A tyrosine in a loop of the target, just where a helix begins, is the most distinctive residue of this site: several parts of the binder crowd around it. The target is a DUF2383 domain-containing protein from Emticicia, and the sequence shown may be only one domain of it.

Target: MQNNSKDILRELVSIFKINLSRARVYEKLLGMTANHDLNSHFQEQLNDSNRMVKELELIFNEAIEDSEKKVLFEDLQLSQPQFYFGMAQNSDNIPTIVISCKFGDEYLKGKYQKAMQFFDFRYFPKLKNIMNKYVSNIHHMMQVLEITFSDNKLLPS

The binder is a nanobody, which meets its target through three loops, CDR1, CDR2 and CDR3.

Starting binder: EVQLQASGGGLVQPGGSLRLSCAASGIEINYFRWSWYRQAPGKQREVVATITINGVTRYQDSVEGRFTISRDMAKNTVYLQMNSLKPEDTAVYFCNAFNVFNKGADYWGQGTQVTVSS

Co-folded model of the target and the binder:
Amino acid sequence: MQNNSKDILRELVSIFKINLSRARVYEKLLGMTANHDLNSHFQEQLNDSNRMVKELELIFNEAIEDSEKKVLFEDLQLSQPQFYFGMAQNSDNIPTIVISCKFGDEYLKGKYQKAMQFFDFRYFPKLKNIMNKYVSNIHHMMQVLEITFSDNKLLPS
Amino acid sequence: EVQLQASGGGLVQPGGSLRLSCAASGIEINYFRWSWYRQAPGKQREVVATITINGVTRYQDSVEGRFTISRDMAKNTVYLQMNSLKPEDTAVYFCNAFNVFNKGADYWGQGTQVTVSS
């Protein structure tokens, strides 16, 4: 029943904040390893987060008045994926960073999938296409990380 | 098919009131920023009132305090309540829906004439 545009904007702000945190972590990972194939994947993830941030800023500039921004953006309770990306940002241990990214990215993938089920994308088809692509790219990155770190107690199967 | 049907105009004396309606079909009004524009003879079309998807309103200085933009989600209709009307408010009034999520979708209603004359 609910066509609540405020819930849509709140969800988009959540995705925006997650991708800001996520971008910092993948940018950090680029500086920490010499593995060229792995860095190519990290660069793709960084580019995806930066593009999502840019696309959402365009929507916010049109959808949100300056007087509304404080209410929408200053909910300071961190979401689960922001927390995991914060843990990753605060670590110098690559396996710890990778595990934290996997948890954050699994949650972010779920948020994109839920948004694609809940939102009426007749009104923003570009964002649906971007979310579909990024769910696929996150899934692929998780497979790459699993292969690369399979014997390091990253996660039980 | 998207249609915006503006209505409620007419002839009124100075100090009078009118309520304009913009009934929407083919879209759900909560996904759009809504504006009322007006165009007087020999002048350019100008924005009079705007309501955001979150319900925040803005008004042209000349109408603030006299005009109120509002939405009725159940009727899928946007309104402009015009009070204390003045001769300078005489114009054709148009409603506009702007898709803030996809800048390529902008819809206009046909105008409704408002004439304020003694």

Both chains are numbered sequentially as shown, so the tyrosine is the target's Tyr123. The structures here are modelled, and each change in binding is predicted, not measured. Each step mutates the best design so far, and only a predicted improvement is carried forward.

In CDR1, the binder's Phe32 packs against the target's Tyr123, while its neighbour Arg33 forms a salt bridge with Glu62 and a side-chain hydrogen bond to that residue's backbone. Say we engineered F32E/R33K into the binder. Gain, loss, or no real change in binding?

Prediction: Loss, and a large one. The starting design stays the best design so far. The variant's contacts can't be modelled with confidence. One likely reason is that a charged Glu is a poor substitute for an aromatic ring against Tyr123, though the two mutations are not separated.

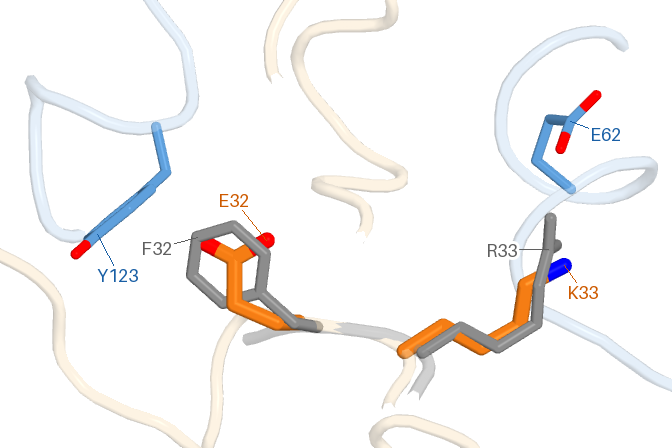
F32E and R33K with the target's Glu62 and Tyr123; the old side chains are gray, the new ones orange and the target's residues blue. The close-ups each come from a single predicted structure, whose polar contacts are dashed; the text counts only contacts that most of the models share.

The binder's Gly26, in CDR1, only grazes the target's Tyr123. Tyr31, in the same loop, packs against Ile8, Asp120, Tyr123 and Phe124. Does the G26R/Y31Q variant enhance binding of the binder to the target?

Prediction: No, it reduces binding, by a wide margin, and is not kept. No reliable placement emerges for either new side chain. Perhaps Gln31 is too polar for a largely nonpolar neighbourhood, but Arg26 also adds bulk and charge, and either could be responsible.

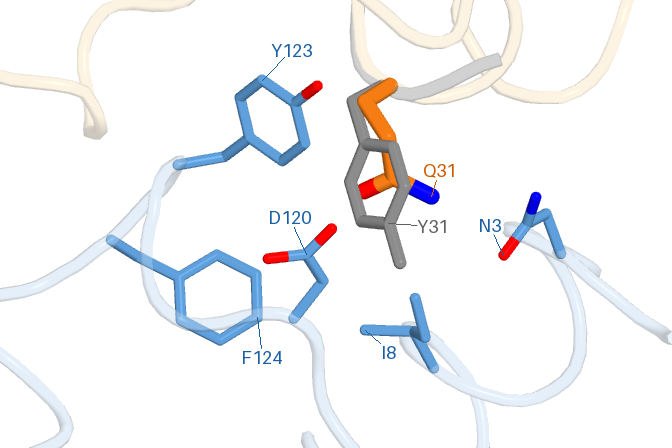
Y31Q laid onto the earlier design's pose, with the target's Asn3, Ile8, Asp120, Tyr123 and Phe124.

The binder's Glu28, in CDR1, hydrogen-bonds to the target's Asn3 through its side chain and to Tyr123 through its backbone, with the like charge of Asp120 nearby. Asn99, in CDR3, uses its side chain to hydrogen-bond to Tyr123's backbone. How does E28D/N99G change affinity for the target?

Prediction: Probably lowers it, so the best design so far is unchanged. The new contacts are uncertain, but glycine has no side chain with which to keep Asn99's hydrogen bond, a plausible cause of the loss. What the shorter Asp28 contributes remains unknown.

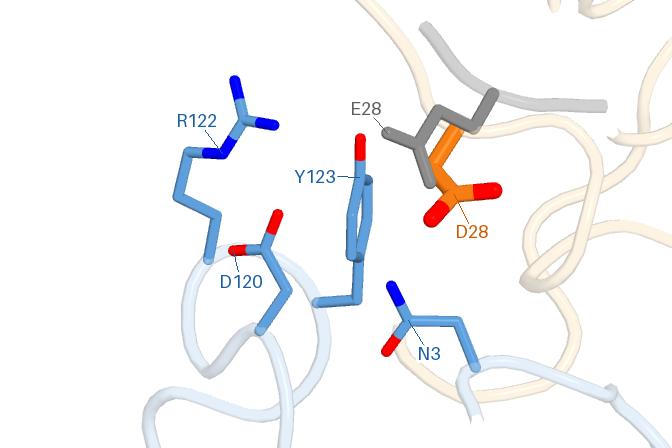
E28D with the target's Asn3, Asp120, Arg122 and Tyr123.

Two nonpolar CDR1 residues of the binder, Ile27 and Phe32, both pack against the target's Tyr123. The next step reshapes both without adding polarity. Is the I27L/F32I variant predicted to bind the target more strongly?

Prediction: No, it appears to bind far more weakly, and it is dropped. The model is not sure where the new side chains lie. Isoleucine is nonpolar but has no aromatic ring, which may be what Tyr123 misses at position 32; the share due to Leu27 is not isolated.

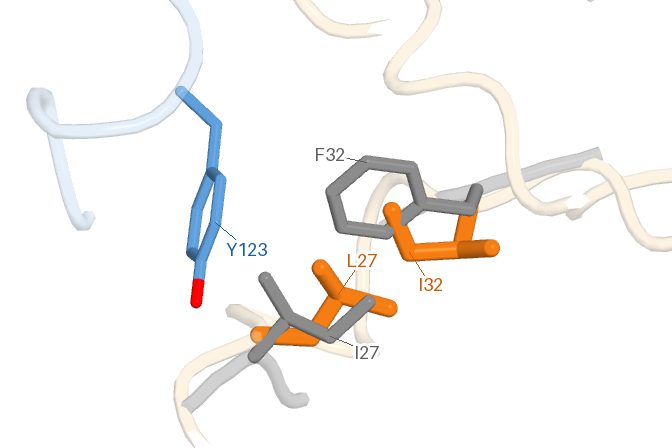
I27L and F32I laid onto the earlier design's pose, with the target's Tyr123.

Three of the binder's loops change together. Tyr31 (CDR1) touches the target's Ile8, Asp120, Tyr123 and Phe124; Val56 (CDR2) packs against Glu68; and Phe101 (CDR3) sits among Ile8, Leu12, Ile59 and Phe124. Is the binding of the binder to the target lower or higher after Y31L/V56S/F101W?

Prediction: Higher. This becomes the best design so far. Trp101 keeps all of Phe101's contacts and adds Ser5, Leu9 and Ala63, probably because its larger aromatic side chain covers more nonpolar surface. Leu31 now meets Asn3, Ser5 and Tyr123, while Ser56 scarcely reaches Glu65. Elsewhere, Gly26's backbone gains a hydrogen bond to Arg122, and Ile53 gains Ala63 but gives up Leu9 and a backbone hydrogen bond to Ser5. The credit belongs to the set.

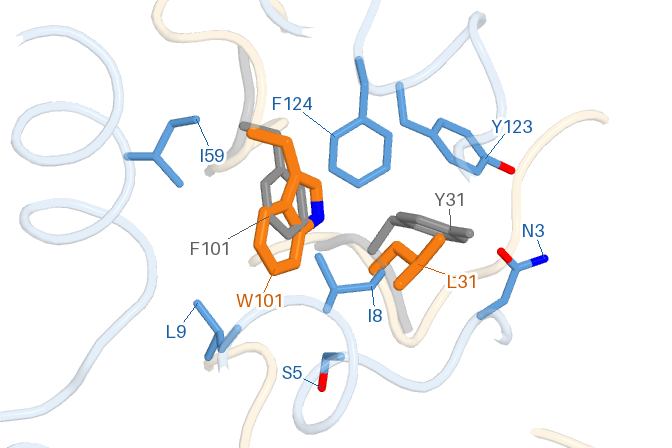
Y31L and F101W with the target's Asn3, Ser5, Ile8, Leu9, Ile59, Tyr123 and Phe124.

Two of the binder's arginines each face a target glutamate: Arg33 (CDR1) pairs with Glu62 and also hydrogen-bonds to its backbone, and Arg58 (CDR2) pairs with Glu65. Say we engineered R33K/R58K into the binder. Gain, loss, or no real change in binding?

Prediction: Loss, so both arginines stay. Lys33 keeps the salt bridge with Glu62 but not the hydrogen bond to its backbone, and Lys58 makes no lasting contact. Since lysine carries the same positive charge, the lost contacts, not lost charge, probably explain the drop.

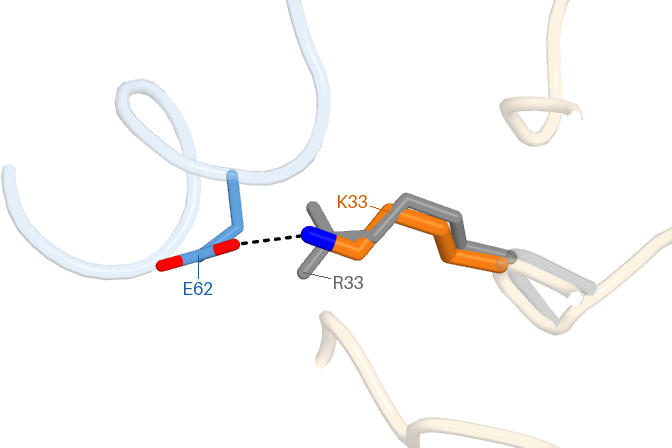
R33K with the target's Glu62.

The binder's Asn30, in CDR1, hydrogen-bonds through its side chain to the backbone of the target's Asn3; Arg58, in CDR2, still holds its salt bridge with Glu65. Does the N30E/R58K variant enhance binding of the binder to the target?

Prediction: No, it reduces binding, and severely, so neither mutation is kept. The interface is not modelled clearly enough to list new contacts. A weakened pairing with Glu65 is a reasonable suspect, as Lys58 has just been seen to lose it, but this step cannot say whether Glu30 hurts as well.

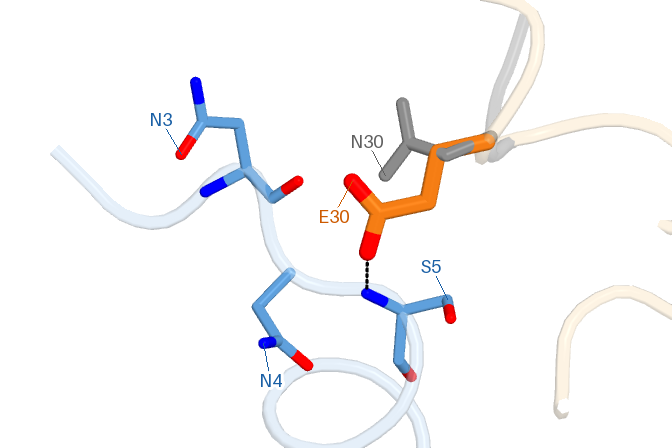
N30E with the target's Asn3, Asn4 and Ser5.

The binder's Thr52, in CDR2, lightly brushes the target's Glu65, and Phe98, in CDR3, packs against Glu62. How does T52N/F98R change affinity for the target?

Prediction: Probably lowers it, by a large amount, and the best design so far stands. Neither replacement has a dependable position. Arg98 might have been expected to pair with the negative Glu62, so the known contacts do not explain this result.

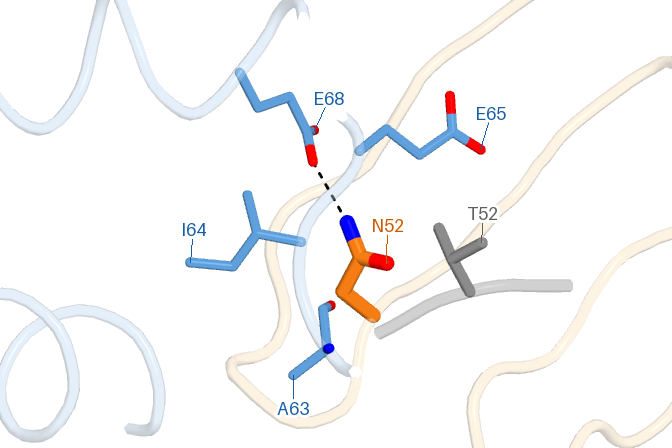
T52N with the target's Ala63, Ile64, Glu65 and Glu68.

The binder's Ile27, in CDR1, packs against the target's Tyr123, and Ile53, in CDR2, rests on Ser5 and Ala63. One mutation trims a side chain and the other enlarges one. Is the I27V/I53Y variant predicted to bind the target more strongly?

Prediction: No, it appears to bind far more weakly, and it goes no further. Where the new side chains settle is unclear. Tyr53 may simply be too bulky beside residues as small as Ser5 and Ala63, though Val27 is not cleared.

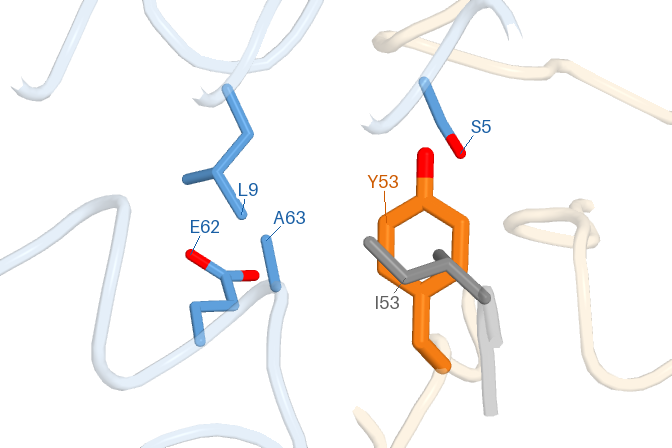
I53Y with the target's Ser5, Leu9, Glu62 and Ala63.

Ile27 comes up again, still against the target's Tyr123, this time with the binder's Phe98, which packs against Glu62 from CDR3. Is the binding of the binder to the target lower or higher after I27S/F98Y?

Prediction: Lower, by a large margin, so both original residues remain. The model offers no firm contacts for the variant. Serine is small and polar, and so probably a weak packing partner for Tyr123; Tyr98 keeps its ring but adds a hydroxyl, and its effect cannot be told apart.

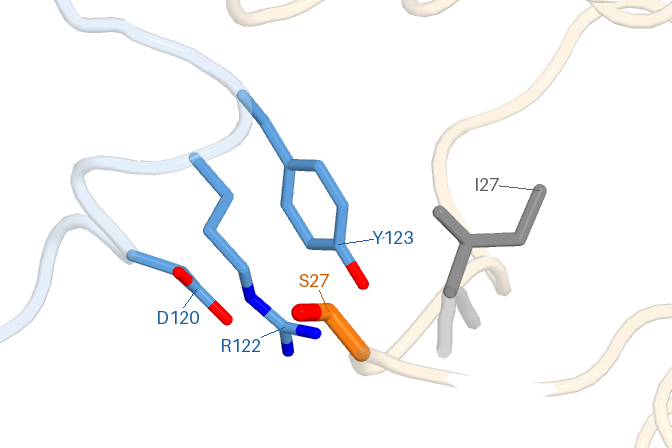
I27S laid onto the earlier design's pose, with the target's Asp120, Arg122 and Tyr123.

Two neighbours in the binder's CDR2 change next. Ile53 packs against the target's Ser5 and Ala63; Asn54 packs against Glu68 and hydrogen-bonds to it. Say we engineered I53V/N54L into the binder. Gain, loss, or no real change in binding?

Prediction: Gain, and a large one; this is the new best design so far. Leu54 gives up the hydrogen bond but packs on Lys6, Leu9, Ile64 and Glu68, so nonpolar contact probably outweighs what was lost. Val53 keeps Ser5 and Ala63 and adds a backbone-to-backbone hydrogen bond with Ala63. Thr52 now packs on Ile64 and hydrogen-bonds to Glu68, and Asn30's backbone bonds to Ser5. In exchange, Glu28's backbone bond to Tyr123 and Trp101's contact with Ala63 disappear. The two mutations share the credit.

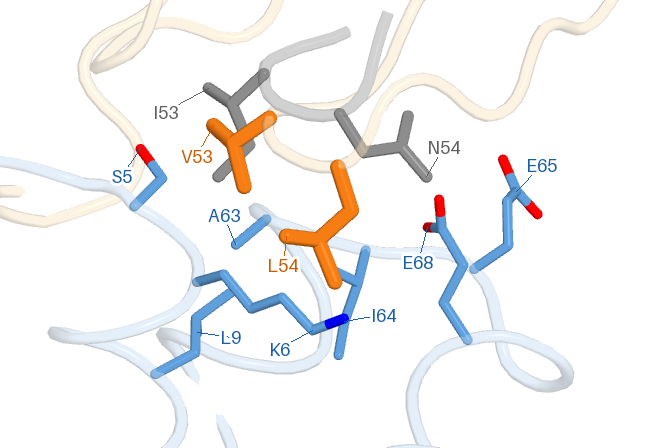
I53V and N54L with the target's Ser5, Lys6, Leu9, Ala63, Ile64, Glu65 and Glu68.

The binder's Thr52 (CDR2) now packs on the target's Ile64 and Glu65 and hydrogen-bonds to Glu68. Trp101 (CDR3) lies among Ile8, Leu9, Leu12, Ile59, Tyr123 and Phe124. Does the T52Y/W101M variant enhance binding of the binder to the target?

Prediction: No, it reduces binding drastically, and Thr52 and Trp101 are retained. The variant's pose is too uncertain to read. Methionine is nonpolar but smaller than tryptophan and not aromatic, so it probably fills this pocket less well; Tyr52 may add to the harm.

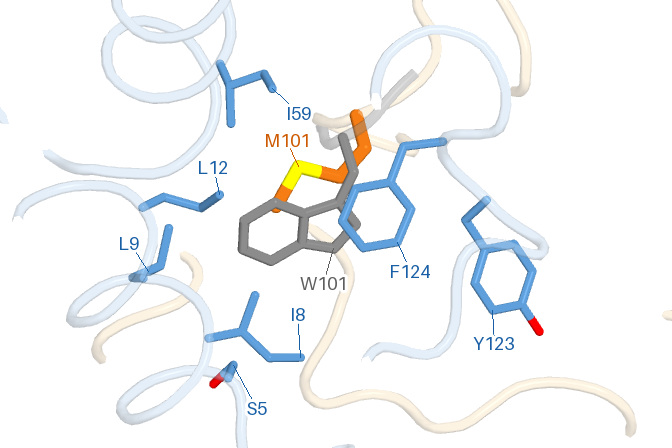
W101M with the target's Ser5, Ile8, Leu9, Leu12, Ile59, Tyr123 and Phe124.

In the binder's CDR1, Asn30 now reaches the target's Ser5 through a backbone hydrogen bond, while Arg33 keeps its salt bridge with Glu62 and its hydrogen bond to that residue's backbone. How does N30E/R33V change affinity for the target?

Prediction: Probably lowers it, and greatly, so the step is discarded. No contacts can be assigned with confidence. Valine has no charge, so it cannot form the salt bridge with Glu62, the likeliest reason for the loss. Glu30 is again untested on its own.

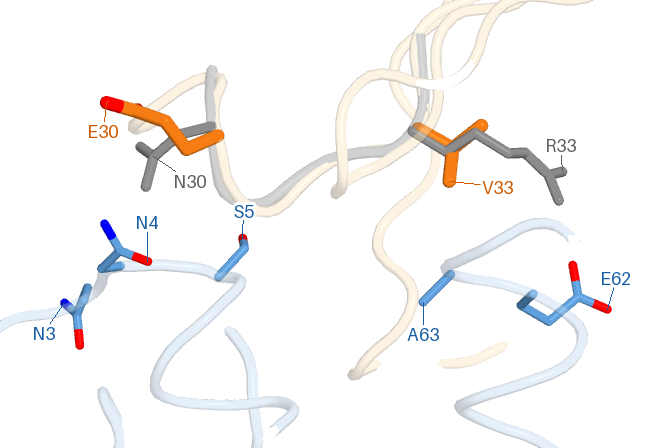
N30E and R33V laid onto the earlier design's pose, with the target's Asn3, Asn4, Ser5, Glu62 and Ala63.

Three of the binder's residues change at once: Ile27 (CDR1), against the target's Tyr123; Arg33 (CDR1), paired with Glu62; and Leu54 (CDR2), packed on Lys6, Leu9, Ile64 and Glu68. Is the I27V/R33L/L54I variant predicted to bind the target more strongly?

Prediction: No, it appears to bind far more weakly, and nothing is carried forward. The new side chains cannot be placed reliably. Leucine, like valine, cannot pair with Glu62, which may account for much of the loss, but the two subtler mutations are not ruled out.

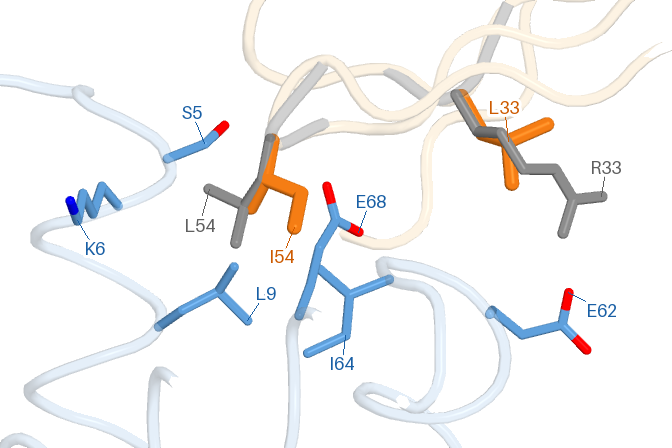
R33L and L54I laid onto the earlier design's pose, with the target's Ser5, Lys6, Leu9, Glu62, Ile64 and Glu68.

The binder's Asn30 (CDR1) still bonds to the target's Ser5 through its backbone. Lys103 (CDR3), which paired with Glu62 in the starting design, now hardly touches it. Is the binding of the binder to the target lower or higher after N30E/K103I?

Prediction: Higher, and this variant becomes the best design so far. Ile103 packs on Leu58 and Glu62, a likely benefit of placing a nonpolar side chain near Leu58. Glu30 packs on Asn4 and keeps the backbone bond to Ser5. Which mutation matters more is unresolved.

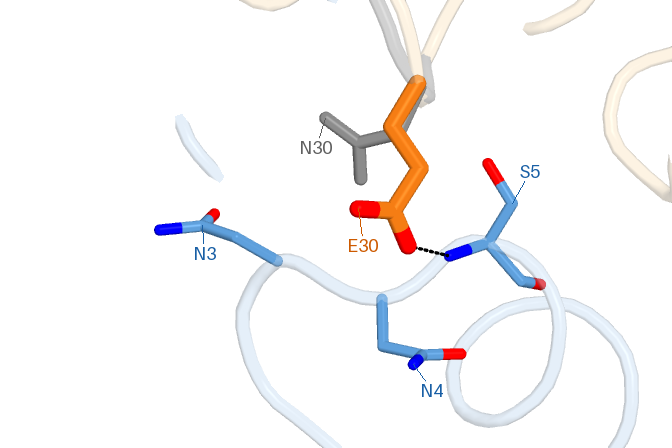
N30E with the target's Asn3, Asn4 and Ser5.

The binder's Ile27 packs against the target's Tyr123, and its new Glu30 packs on Asn4 while its backbone bonds to Ser5. Both are in CDR1, and both get close relatives. Say we engineered I27L/E30D into the binder. Gain, loss, or no real change in binding?

Prediction: No real change, so the best design so far is kept as it is. Leu27 touches Tyr123 only lightly, and Asp30 loses Asn4 but keeps the backbone bond to Ser5. Asp and Glu carry the same charge, which may be why so little shifts.

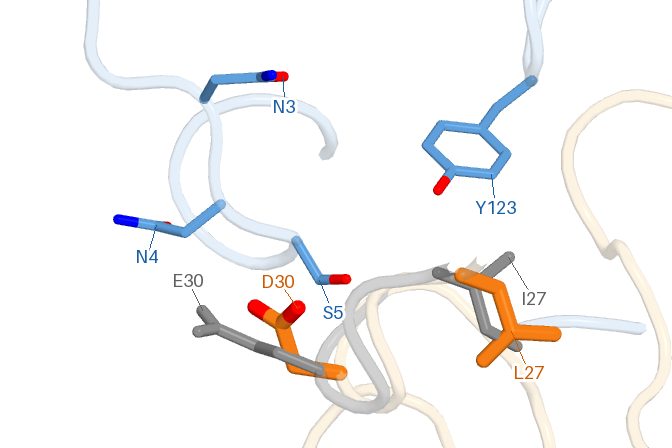
I27L and E30D with the target's Asn3, Asn4, Ser5 and Tyr123.

The best design overall is therefore the one carrying Glu30 and Ile103 on top of the earlier gains, and it is predicted to bind far better than the starting binder.

Final binder: EVQLQASGGGLVQPGGSLRLSCAASGIEIELFRWSWYRQAPGKQREVVATITVLGSTRYQDSVEGRFTISRDMAKNTVYLQMNSLKPEDTAVYFCNAFNVWNIGADYWGQGTQVTVSS

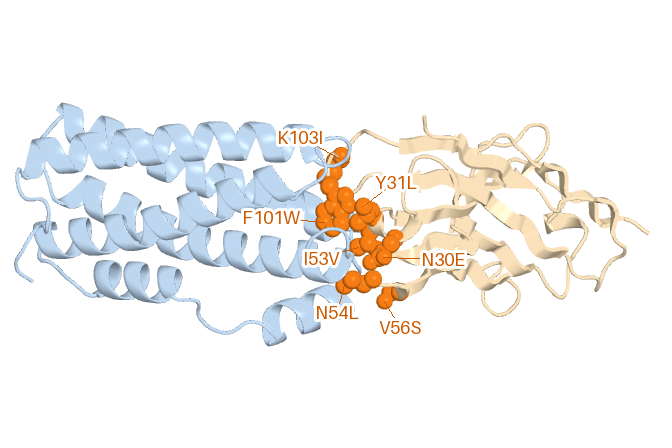
The whole final complex, with the target in pale blue, the binder in pale orange and the side chains that differ from the start as orange spheres.

What does this target want from a binder? The predictions favor a large aromatic residue at position 101, where Trp101 covers the nonpolar surface around Ile8, Leu9, Leu12, Ile59 and Phe124. They favor nonpolar side chains in CDR2: a modest one at 53, beside Ser5 and Ala63, and leucine at 54, reaching Leu9 and Ile64. Isoleucine at 103, near Leu58, belongs to a favorable pair.

Around Tyr123, they favor keeping Phe32, a nonpolar residue at 27 and Asn99. Arginine looks best at 33, facing Glu62, and at 58, facing Glu65; lysine was no adequate substitute in the combinations tried. Position 30 accepts an acid in the final setting, although Glu30 also appeared in two losing combinations.

The things to avoid are a charge at 32, an uncharged residue at 33, extra bulk at 53 and the loss of the aromatic ring at 101. Phe98 is also best left alone, for reasons the contacts don't reveal. Most of these losses came from paired or triple mutations, so each warning is a strong suspicion, not an isolated effect.